# Tuning an antibody Fv against alkylmercury lyase

The target is alkylmercury lyase from Actinomycetota, possibly a single domain of it: MTIELLYFEGCPSRTVARDNLAQALELAGCPGRPVELVEVLTDEHAAALAFPGSPTLRLDGRDLFEHQEVSGLACRLYPTPQGLAGAPTVEQLVDALTPAA

The starting binder, numbered sequentially along each of its VH and VL chains: VH: DVQLQESGPSLVKPSQTLSLTCSVTGDSVRVGSKSWIRKFPGNRLEYMGYVSVTGTAYYNPSLKSRISITRDTSKNQYYLDLNSVTTEDTATYYCANSKLRYWGQGTLVTVSA VL: DIVLTQSPATLSVTPGNSVSLSCRASQSVLSYLHWYQQKSHESPRLLIKYASTLESGIPSRFSGSGSGTDFTLSINSVETEDFGMYFCQQSLNYPYTFGGGTKLEIK

Computed backbone of the complex, before any changes:
């Protein structure tokens, strides 16, 4: 089980995403599970990673959230009950991490 | 495999509270957020709301004064309460996961005097 | 709430022919638009997620296209098991909303 957080330094939500992911992992029964941070530096790097924007969270190479097939050094938005946000909520992350939930 | 199943009364009188249970079987290690959706006669679907893994809920504003969605994680059960029903609440009620990929089979509730 | 308008309301087709079903949103939903099939006495079945991504286990004769406000579900060479109701659903804004459906029936 490999968990990655892909990010572009120009987007502010990396810390929120990391903190929410850590909290979600604890609730999903995986406390302290290592998360690999992957900085995306160039458009070529974004294309090679199929990086749809910052932040992106992956489990075993698969994006935890569905998205358009777009890549680039851009900020990613997530629909939440409170509107579009720069990171998924803790609850959305638990749902994405929970098998067959 | 994960299975969702709705249960509860099939007939409710006007002004009463409609109460349904969604039972989740299969994988019980962690149970994610669950939504309630209803389908009216004439094939109109309405998203009613959800309860999250932390116990917080979202309610469609059209229902918020009448609706309560709760859970009991020890039983893997999720509950819908809809207060003060009228004949317009006659519908097939479904529970589903947060992504609306897995749905229960649905239960028809008729509101009639 | 975002209103999804599906057309036509009913579509009659001979098996083997291809069809397209339309879903139009009252405001942009980006690509947060999904398609479901519901046959008589069954629960909705997810076919297409995020406008164009085929759900696992769904036949390749189904495809989706569009973004923003105009979306299309296409069924290439309709089979007899394809008859039933088709709904679009948006997940950009809460509450989630569904289109009114298109009934696909045998001609």
């Amino acid at each position: 089980m490999t968990i990655e957080l892909l990010y572009f330094e120009g987007c502010p939500s990396r810390t929120v995403a990391r903190d929410n992911l850590a909290q979600a992992l604890e609730l999903a029964g995986c406390p302290g599970r290592p998360v690999e941070l992957v900085e995306v530096l160039t458009d070529e790097h974004a294309a090679a990673l199929a990086f749809p924007g910052s932040p992106t969270l992956r489990l075993d190479g698969r994006d935890l959230f569905e998205h358009q097939e777009v890549s680039g050094l851009a900020c990613r938005l997530y629909p939440t009950p409170q509107g579009l946000a720069g990171a998924p909520t803790v609850e959305q992350l638990v749902d994405a991490l929970t098998p067959a939930a | 495999d994960v299975q969702l199943q709705e249960s509860g009364p099939s007939l409710v009188k006007p002004s009463q509270t409609l109460s349904l249970t969604c039972s989740v079987t299969g994988d019980s290690v962690r149970v994610g957020s669950k939504s309630w959706i209803r389908k009216f006669p004439g094939n109109r679907l309405e998203y009613m709301g959800y309860v999250s893994v932390t116990g917080t809920a979202y309610y469609n504003p059209s229902l918020k004064s009448r609706i309560s969605i709760t859970r009991d994680t020890s039983k893997n059960q999720y509950y819908l309460d809809l207060n003060s029903v009228t004949t317009e609440d006659t519908a097939t009620y479904y529970c589903a996961n947060s992504k609306l990929r897995y749905w229960g089979q649905g239960t028809l509730v008729t509101v009639s005097a | 709430d975002i209103v999804l308008t599906q057309s036509p309301a009913t579509l009659s087709v001979t098996p083997g022919n291809s069809v397209s079903l339309s879903c139009r949103a009252s405001q942009s939903v980006l690509s947060y638009l999904h398609w479901y099939q519901q046959k008589s006495h069954e629960s909705p079945r997810l076919l297409i997620k995020y406008a164009s991504t085929l759900e696992s286990g769904i036949p390749s004769r189904f495809s989706g296209s569009g973004s923003g406000t105009d979306f299309t579900l296409s069924i290439n060479s309709v089979e007899t098991e394809d008859f039933g109701m088709y709904f679009c659903q948006q997940s950009l804004n809460y509450p989630y909303t569904f289109g009114g459906g298109t009934k696909l029936e045998i001609k």

Every structure and outcome described here comes from computational prediction, not from measurement.

## 1. VH Tyr50 to Arg, VL Tyr50 to Thr

After VH Tyr50 to Arg and VL Tyr50 to Thr, the binder is predicted to hold the target more loosely than the starting design, which remains the reference. The VH ring rests on target Pro81 and the VL ring on target Glu66. The variant cannot be placed reliably, so lost aromatic packing is only a plausible explanation.

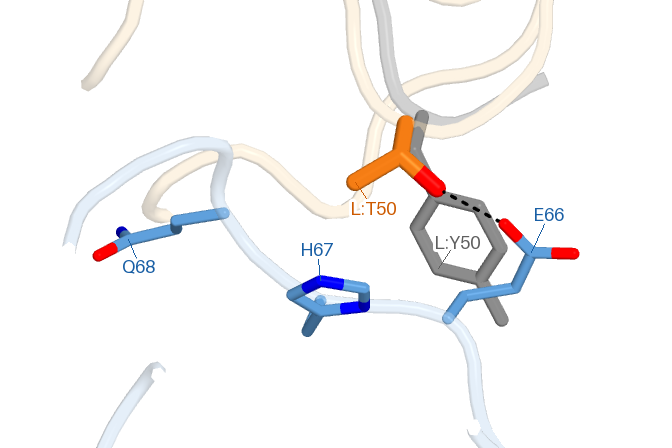
VL Tyr50 to Thr, with the old side chain gray, the new one orange, and target Glu66, His67 and Gln68 blue. Throughout, dashed lines are the polar contacts of just the one model drawn; the text counts only contacts that most of the models share.

## 2. VL Tyr32 to Phe, VL Asn93 to Leu

Upon VL Tyr32 to Phe and VL Asn93 to Leu, the complex is predicted to form more readily, and this variant becomes the reference. VL Phe32 gives up a hydrogen bond to the backbone of target Leu77 but still lies against target Pro79. VL Leu93 grazes target Leu84, where asparagine made no lasting contact. Both changes may suit this nonpolar patch.

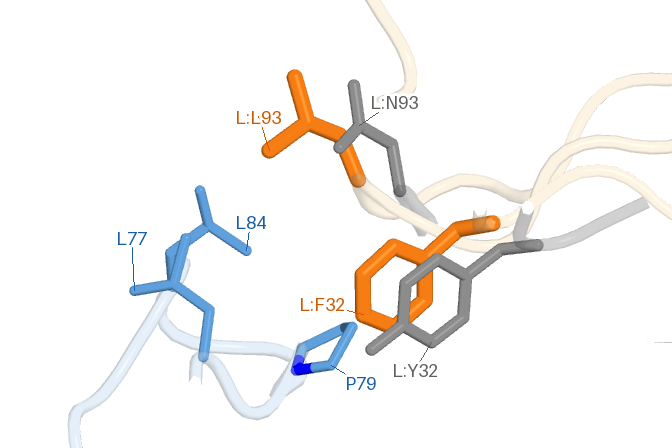
VL Tyr32 to Phe and VL Asn93 to Leu, with target Leu77, Pro79 and Leu84.

## 3. VH Arg101 to Tyr, VL Phe32 to Trp

Introducing VH Arg101 to Tyr and VL Phe32 to Trp sharply lowers predicted affinity. VH Arg101 has no stable target contact, while VL Phe32 sits against target Pro79. Tryptophan may be too bulky there, but no dependable binding geometry emerges, and either substitution could be responsible.

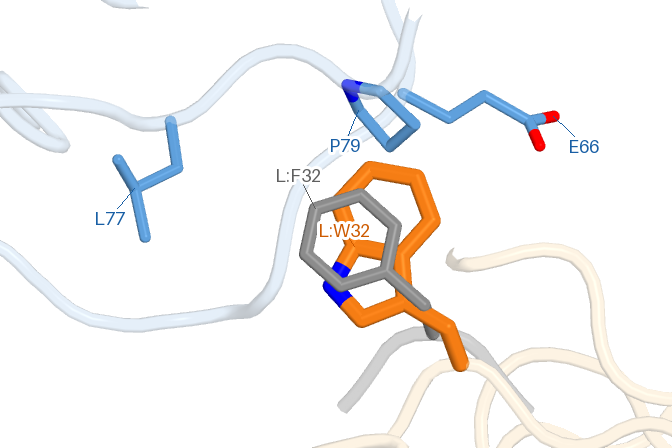
VL Phe32 to Trp, with target Glu66, Leu77 and Pro79.

## 4. VL Lys49 to Gln

After VL Lys49 to Gln, the binder is expected to grip more loosely than the reference. This framework lysine lies against target Glu66 and forms a salt bridge with it. Glutamine offers only a hydrogen bond, suggesting that the positive charge matters beside this acid.

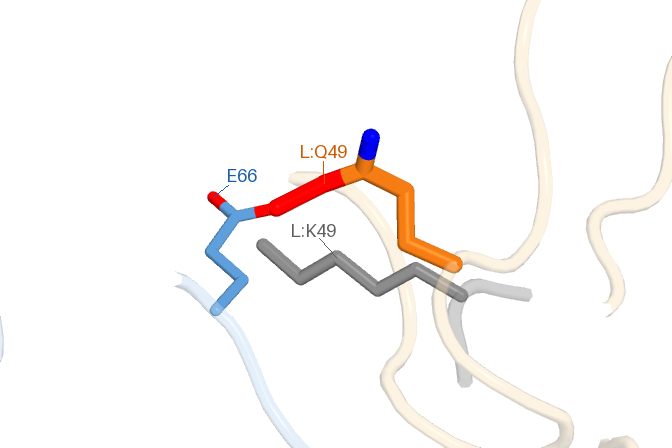
VL Lys49 to Gln, with target Glu66.

## 5. VH Tyr58 to Asn, VH Ser98 to Gln

Upon VH Tyr58 to Asn and VH Ser98 to Gln, the modelled complex forms far less readily. In the reference, VH Tyr58 in CDR-H2 only brushes target Pro81, as VH Ser98 in CDR-H3 does target Asp95. The variant's position on the target is uncertain, and such faint contacts do not explain so large a loss.

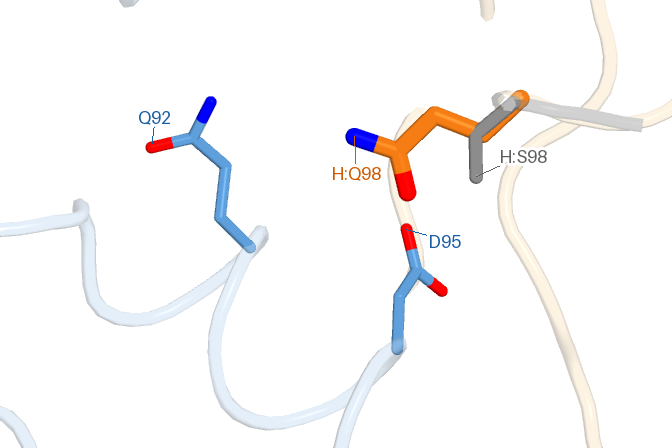
VH Ser98 to Gln, with target Gln92 and Asp95.

## 6. VH Tyr50 to Val, VL Tyr50 to Lys

Introducing VH Tyr50 to Val and VL Tyr50 to Lys greatly lowers computed affinity. In the reference, VH Tyr50 meets target Pro81, while VL Tyr50 spreads across target Glu66, His67 and Gln68 and hydrogen-bonds to the Glu66 backbone. The variant has no trustworthy placement. As in variant 1, at least one of these rings appears to matter.

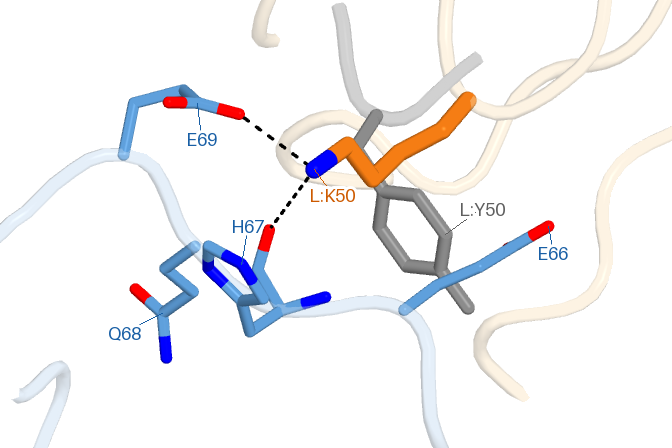
VL Tyr50 to Lys, with target Glu66, His67, Gln68 and Glu69.

## 7. VL Phe32 to Tyr, VL Tyr94 to Trp

After VL Phe32 to Tyr and VL Tyr94 to Trp, the predicted hold is far looser than the reference's. VL Phe32 covers target Pro79, and VL Tyr94 covers target Thr80 and Pro81; their replacements cannot be located with confidence. Since the starting design accommodates VL Tyr32, the bulky tryptophan is the likelier cause, though it is not tested alone.

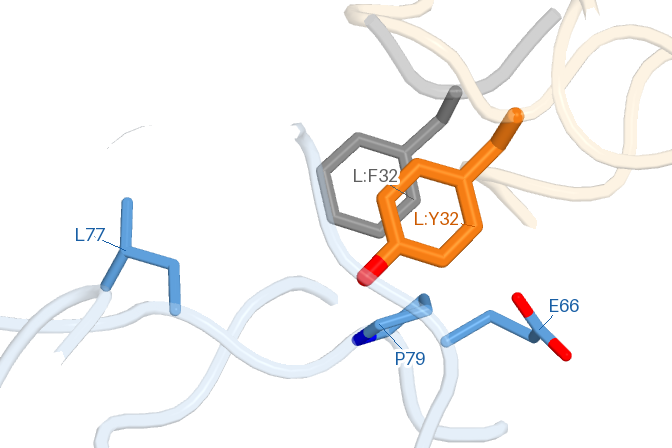
VL Phe32 to Tyr, with target Glu66, Leu77 and Pro79.

## 8. VH Lys34 to Val, VL Leu92 to Ile

Upon VH Lys34 to Val and VL Leu92 to Ile, the complex is expected to form more readily, and both substitutions carry forward. VH position 34 makes no steady target contact before or after, and VL Ile92 leans on target Leu84 as leucine did. The contacts leave the gain unexplained.

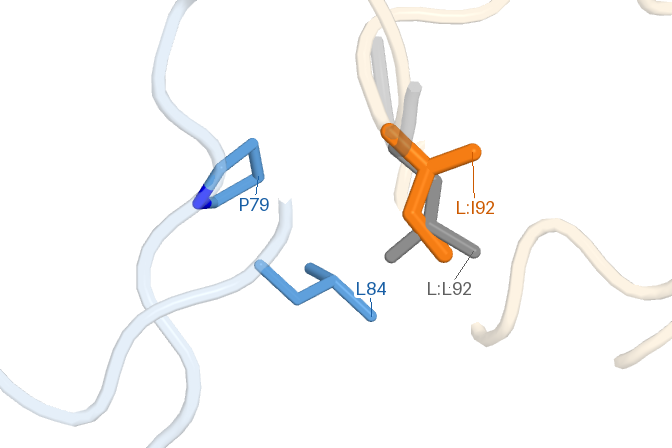
VL Leu92 to Ile, with target Pro79 and Leu84.

## 9. VL Ser91 to Pro

Introducing VL Ser91 to Pro lowers predicted affinity steeply. The serine, in CDR-L3, only skims target Pro79, and the variant settles into no clear binding arrangement. Proline restricts the backbone and removes its amide hydrogen, so it may distort the loop that presents VL Ile92 and Tyr94.

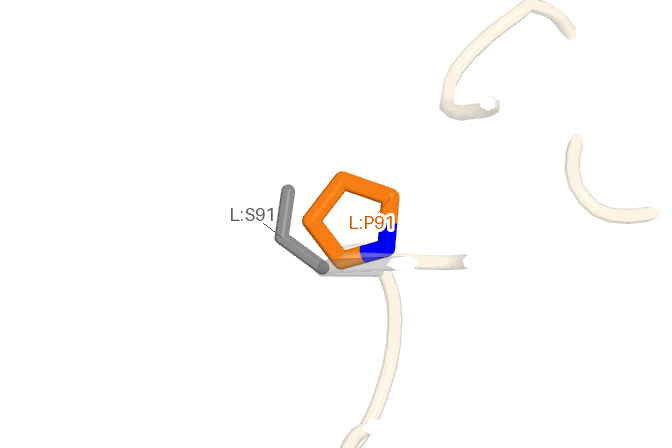
VL Ser91 to Pro, with no target residue near enough to draw.

## 10. VL Leu30 to His

After VL Leu30 to His, the binder is predicted to hold on more tightly, making this the new reference. Leucine hardly reaches target Leu77, whereas histidine packs against it. VL Phe32 also gains contact with target Leu77, VH Val53 with target Asp95, and VH Lys99 with target Glu66. The flat ring in CDR-L1 may let both chains seat more closely.

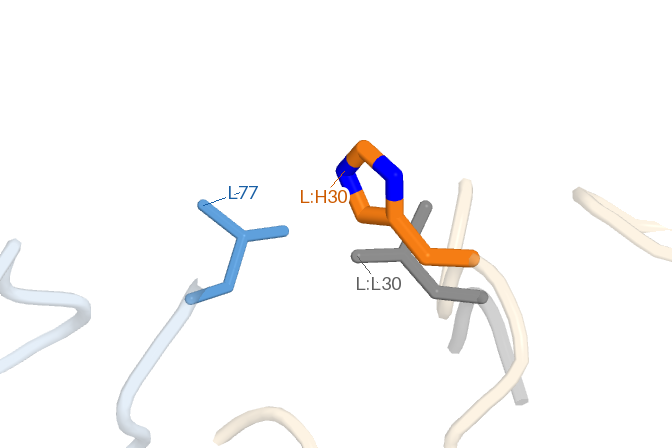
VL Leu30 to His, with target Leu77.

## 11. VH Ser33 to Pro, VH Thr54 to Arg

Upon VH Ser33 to Pro and VH Thr54 to Arg, the modelled complex forms more readily, and both substitutions join the reference. VH Pro33 trades serine's hydrogen bonds to target Asp95 for packing. VH Arg54 replaces a hydrogen bond to target Glu91 with a salt bridge and also lies against target Leu27 and Val94.

Nearby, VH Val53 leaves target Val94 for Thr98 and gains a backbone hydrogen bond to target Asp95, while VH Ser98 loses its bond to that aspartate. Arginine's long stem and charged tip seem suited to an acid with nonpolar neighbours, though this pair does not separate the contributions.

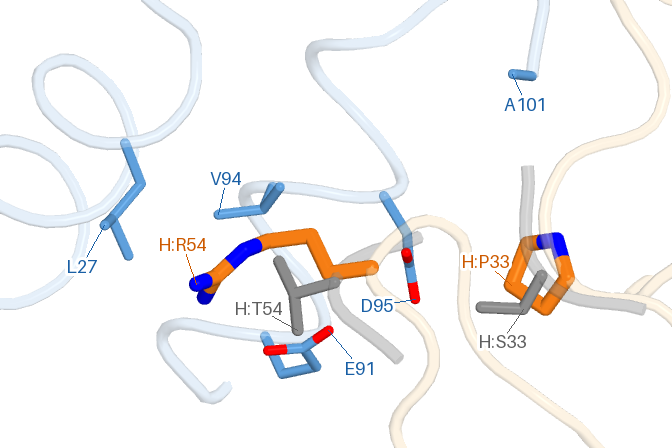
VH Thr54 to Arg and VH Ser33 to Pro, with target Leu27, Glu91, Val94 and Asp95.

## 12. VH Val31 to Tyr, VL Phe32 to Ala

Introducing VH Val31 to Tyr and VL Phe32 to Ala cuts computed affinity severely. VH Tyr31 adds only glancing contact with target Thr98 and Ala100, while VL Ala32 loses the ring's packing on target Leu77 and Pro79. Uncovering that nonpolar patch is the more probable cause.

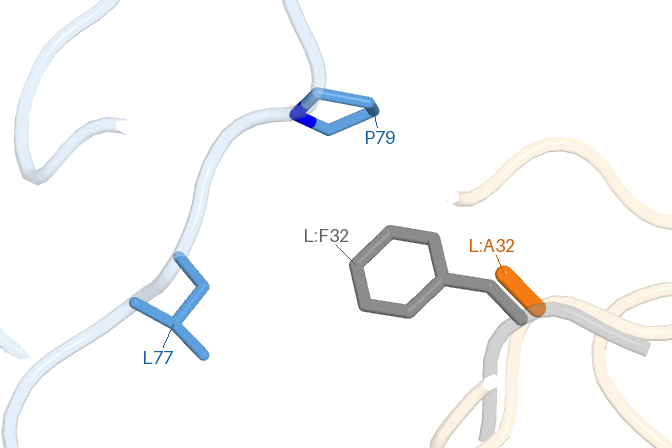
VL Phe32 to Ala, with target Leu77 and Pro79.

## 13. VH Arg30 to Phe, VL Ser52 to Gln

After VH Arg30 to Phe and VL Ser52 to Gln, the binder is predicted to hold about as tightly as the reference, which stays unchanged. VH position 30 swaps a faint contact with target Pro99 for one with Ala100, and VL position 52 still just grazes target Gln68. Both appear peripheral.

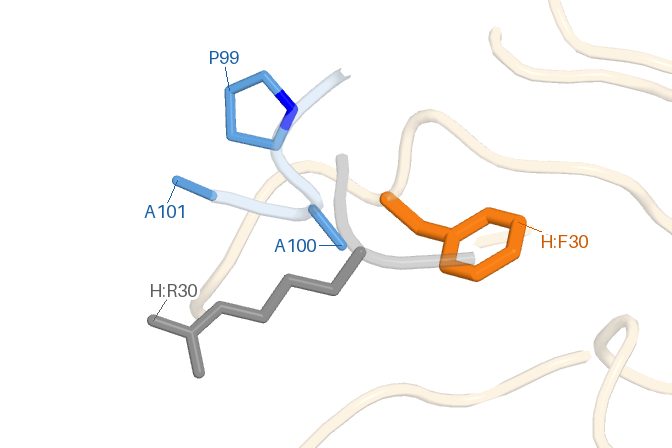
VH Arg30 to Phe, with target Pro99, Ala100 and Ala101.

## 14. VL Ser52 to Thr

Upon VL Ser52 to Thr, the complex is expected to form about as readily, and the reference keeps serine. Either small hydroxyl side chain in CDR-L2 scarcely reaches target Gln68, so the extra methyl group seems to add little.

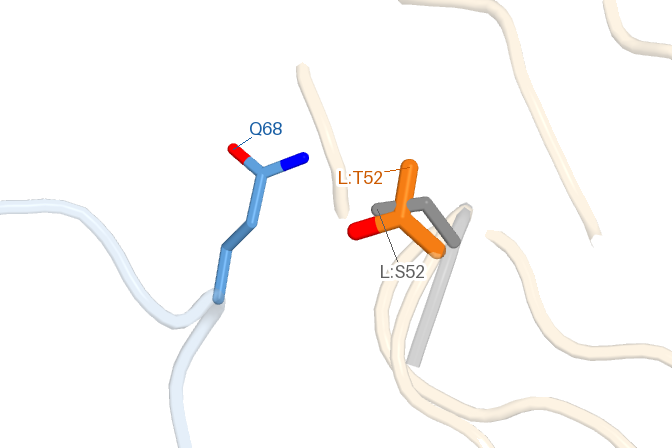
VL Ser52 to Thr, with target Gln68.

## 15. VH Arg54 to Ser

Introducing VH Arg54 to Ser lowers predicted affinity. Serine hydrogen-bonds to target Glu91 but loses the salt bridge and the packing on target Leu27, Glu91 and Val94. A new hydrogen bond from VH Thr56 to target Glu91 and contact between VH Tyr102 and target Ala101 do not compensate. This single substitution supports a role for the arginine itself.

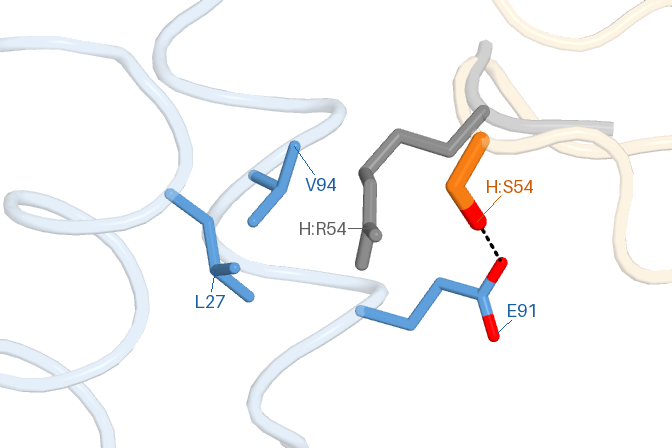
VH Arg54 to Ser, with target Leu27, Glu91 and Val94.

## 16. VH Arg30 to Asn, VL Ser31 to Gly

After VH Arg30 to Asn and VL Ser31 to Gly, the modelled grip is about as tight as the reference's, and neither is kept. VH Asn30 drops a marginal contact with target Pro99, and VL Gly31 only brushes target Gln68, where serine packed. Neither original side chain seems essential.

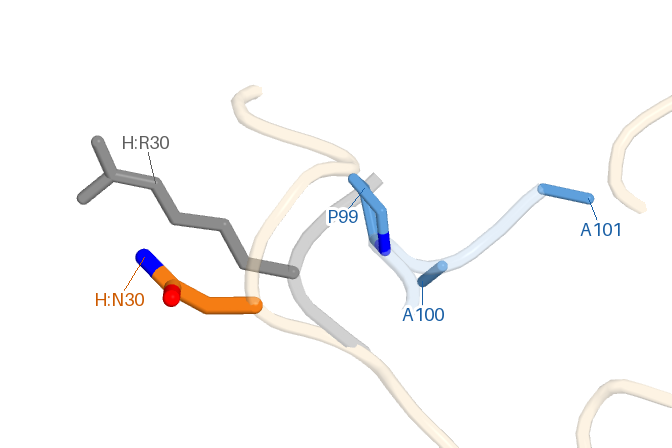
VH Arg30 to Asn, with target Pro99, Ala100 and Ala101.

## 17. VH Val29 to Trp, VL Tyr94 to Asp

Upon VH Val29 to Trp and VL Tyr94 to Asp, the complex is predicted to form far less readily. VH Trp29 retains contact with target Ala100 and adds Pro99. However, VL Asp94 hardly meets target Thr80 and Pro81, which tyrosine covered, and VH Tyr50 also loses that proline. A short, charged side chain probably suits this surface poorly, although the tryptophan may contribute.

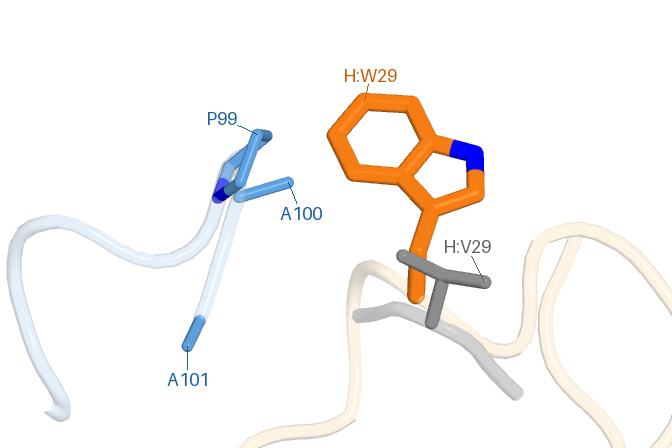
VH Val29 to Trp, with target Pro99, Ala100 and Ala101.

## 18. VH Ser52 to Asp, VL Ser52 to Asn

Introducing VH Ser52 to Asp and VL Ser52 to Asn greatly reduces expected affinity. VH Ser52 hydrogen-bonds to target Glu91; aspartate instead puts a negative charge near target Asp95, and VH Arg54 loses its salt bridge. VL Asn52 and the VL Tyr50 backbone gain hydrogen bonds to target Gln68, but charge repulsion likely outweighs them.

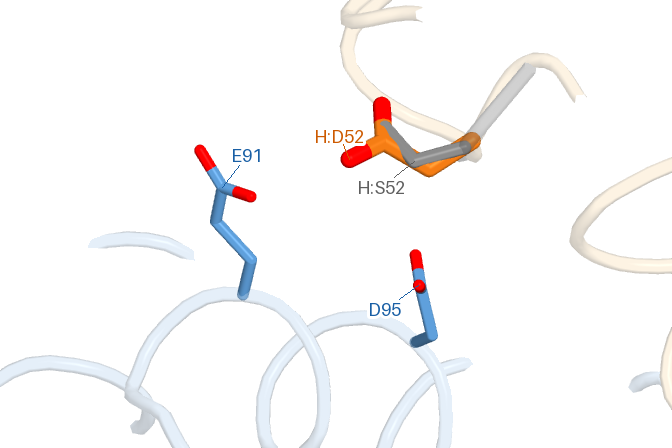
VH Ser52 to Asp, with target Glu91 and Asp95.

## What this target wants from a binder

The best design is variant 11, with a confidently modelled interface and far better predicted binding than the start. It carries Ser33 to Pro, Lys34 to Val and Thr54 to Arg in VH, and Leu30 to His, Tyr32 to Phe, Leu92 to Ile and Asn93 to Leu in VL.

Its sequence: VH: DVQLQESGPSLVKPSQTLSLTCSVTGDSVRVGPVSWIRKFPGNRLEYMGYVSVRGTAYYNPSLKSRISITRDTSKNQYYLDLNSVTTEDTATYYCANSKLRYWGQGTLVTVSA VL: DIVLTQSPATLSVTPGNSVSLSCRASQSVHSFLHWYQQKSHESPRLLIKYASTLESGIPSRFSGSGSGTDFTLSINSVETEDFGMYFCQQSILYPYTFGGGTKLEIK

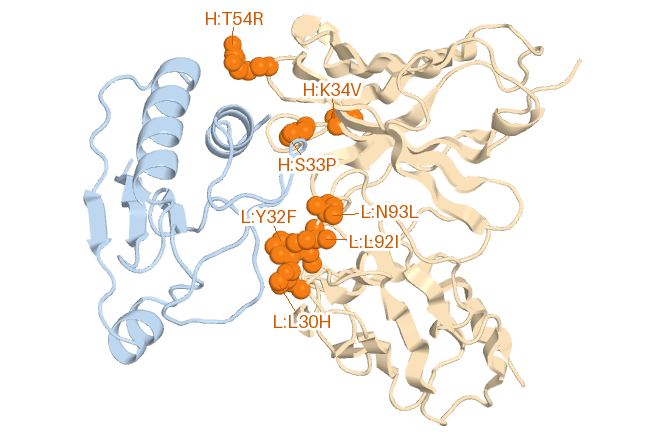
The final complex, with the target pale blue, the binder pale orange and side chains that differ from the start as orange spheres.

The predictions favor positive charges facing the target's glutamates: VH Arg54 at Glu91, and VL Lys49 at Glu66, where VH Lys99 also forms a salt bridge. Neutral VH Ser52, Pro33 and Val53 complete the fit around target Glu91 and Asp95.

Along the target's loops, they favor rings and nonpolar side chains. VL His30 and Phe32 cover target Leu77, with the latter reaching Pro79. VL Tyr94 and VH Tyr50 meet target Pro81, VL Ile92 meets target Leu84, and VL Tyr50 spans target Glu66 to Gln68. VH position 30 and VL positions 31 and 52 appear more tolerant.

The predictions argue against removing VL Lys49 or VH Arg54, and against proline at VL position 91. With less certainty, since the evidence comes from paired substitutions, they also discourage an acid at VH position 52, stripping the interface's aromatic rings, and enlarging VL positions 32 or 94 to tryptophan.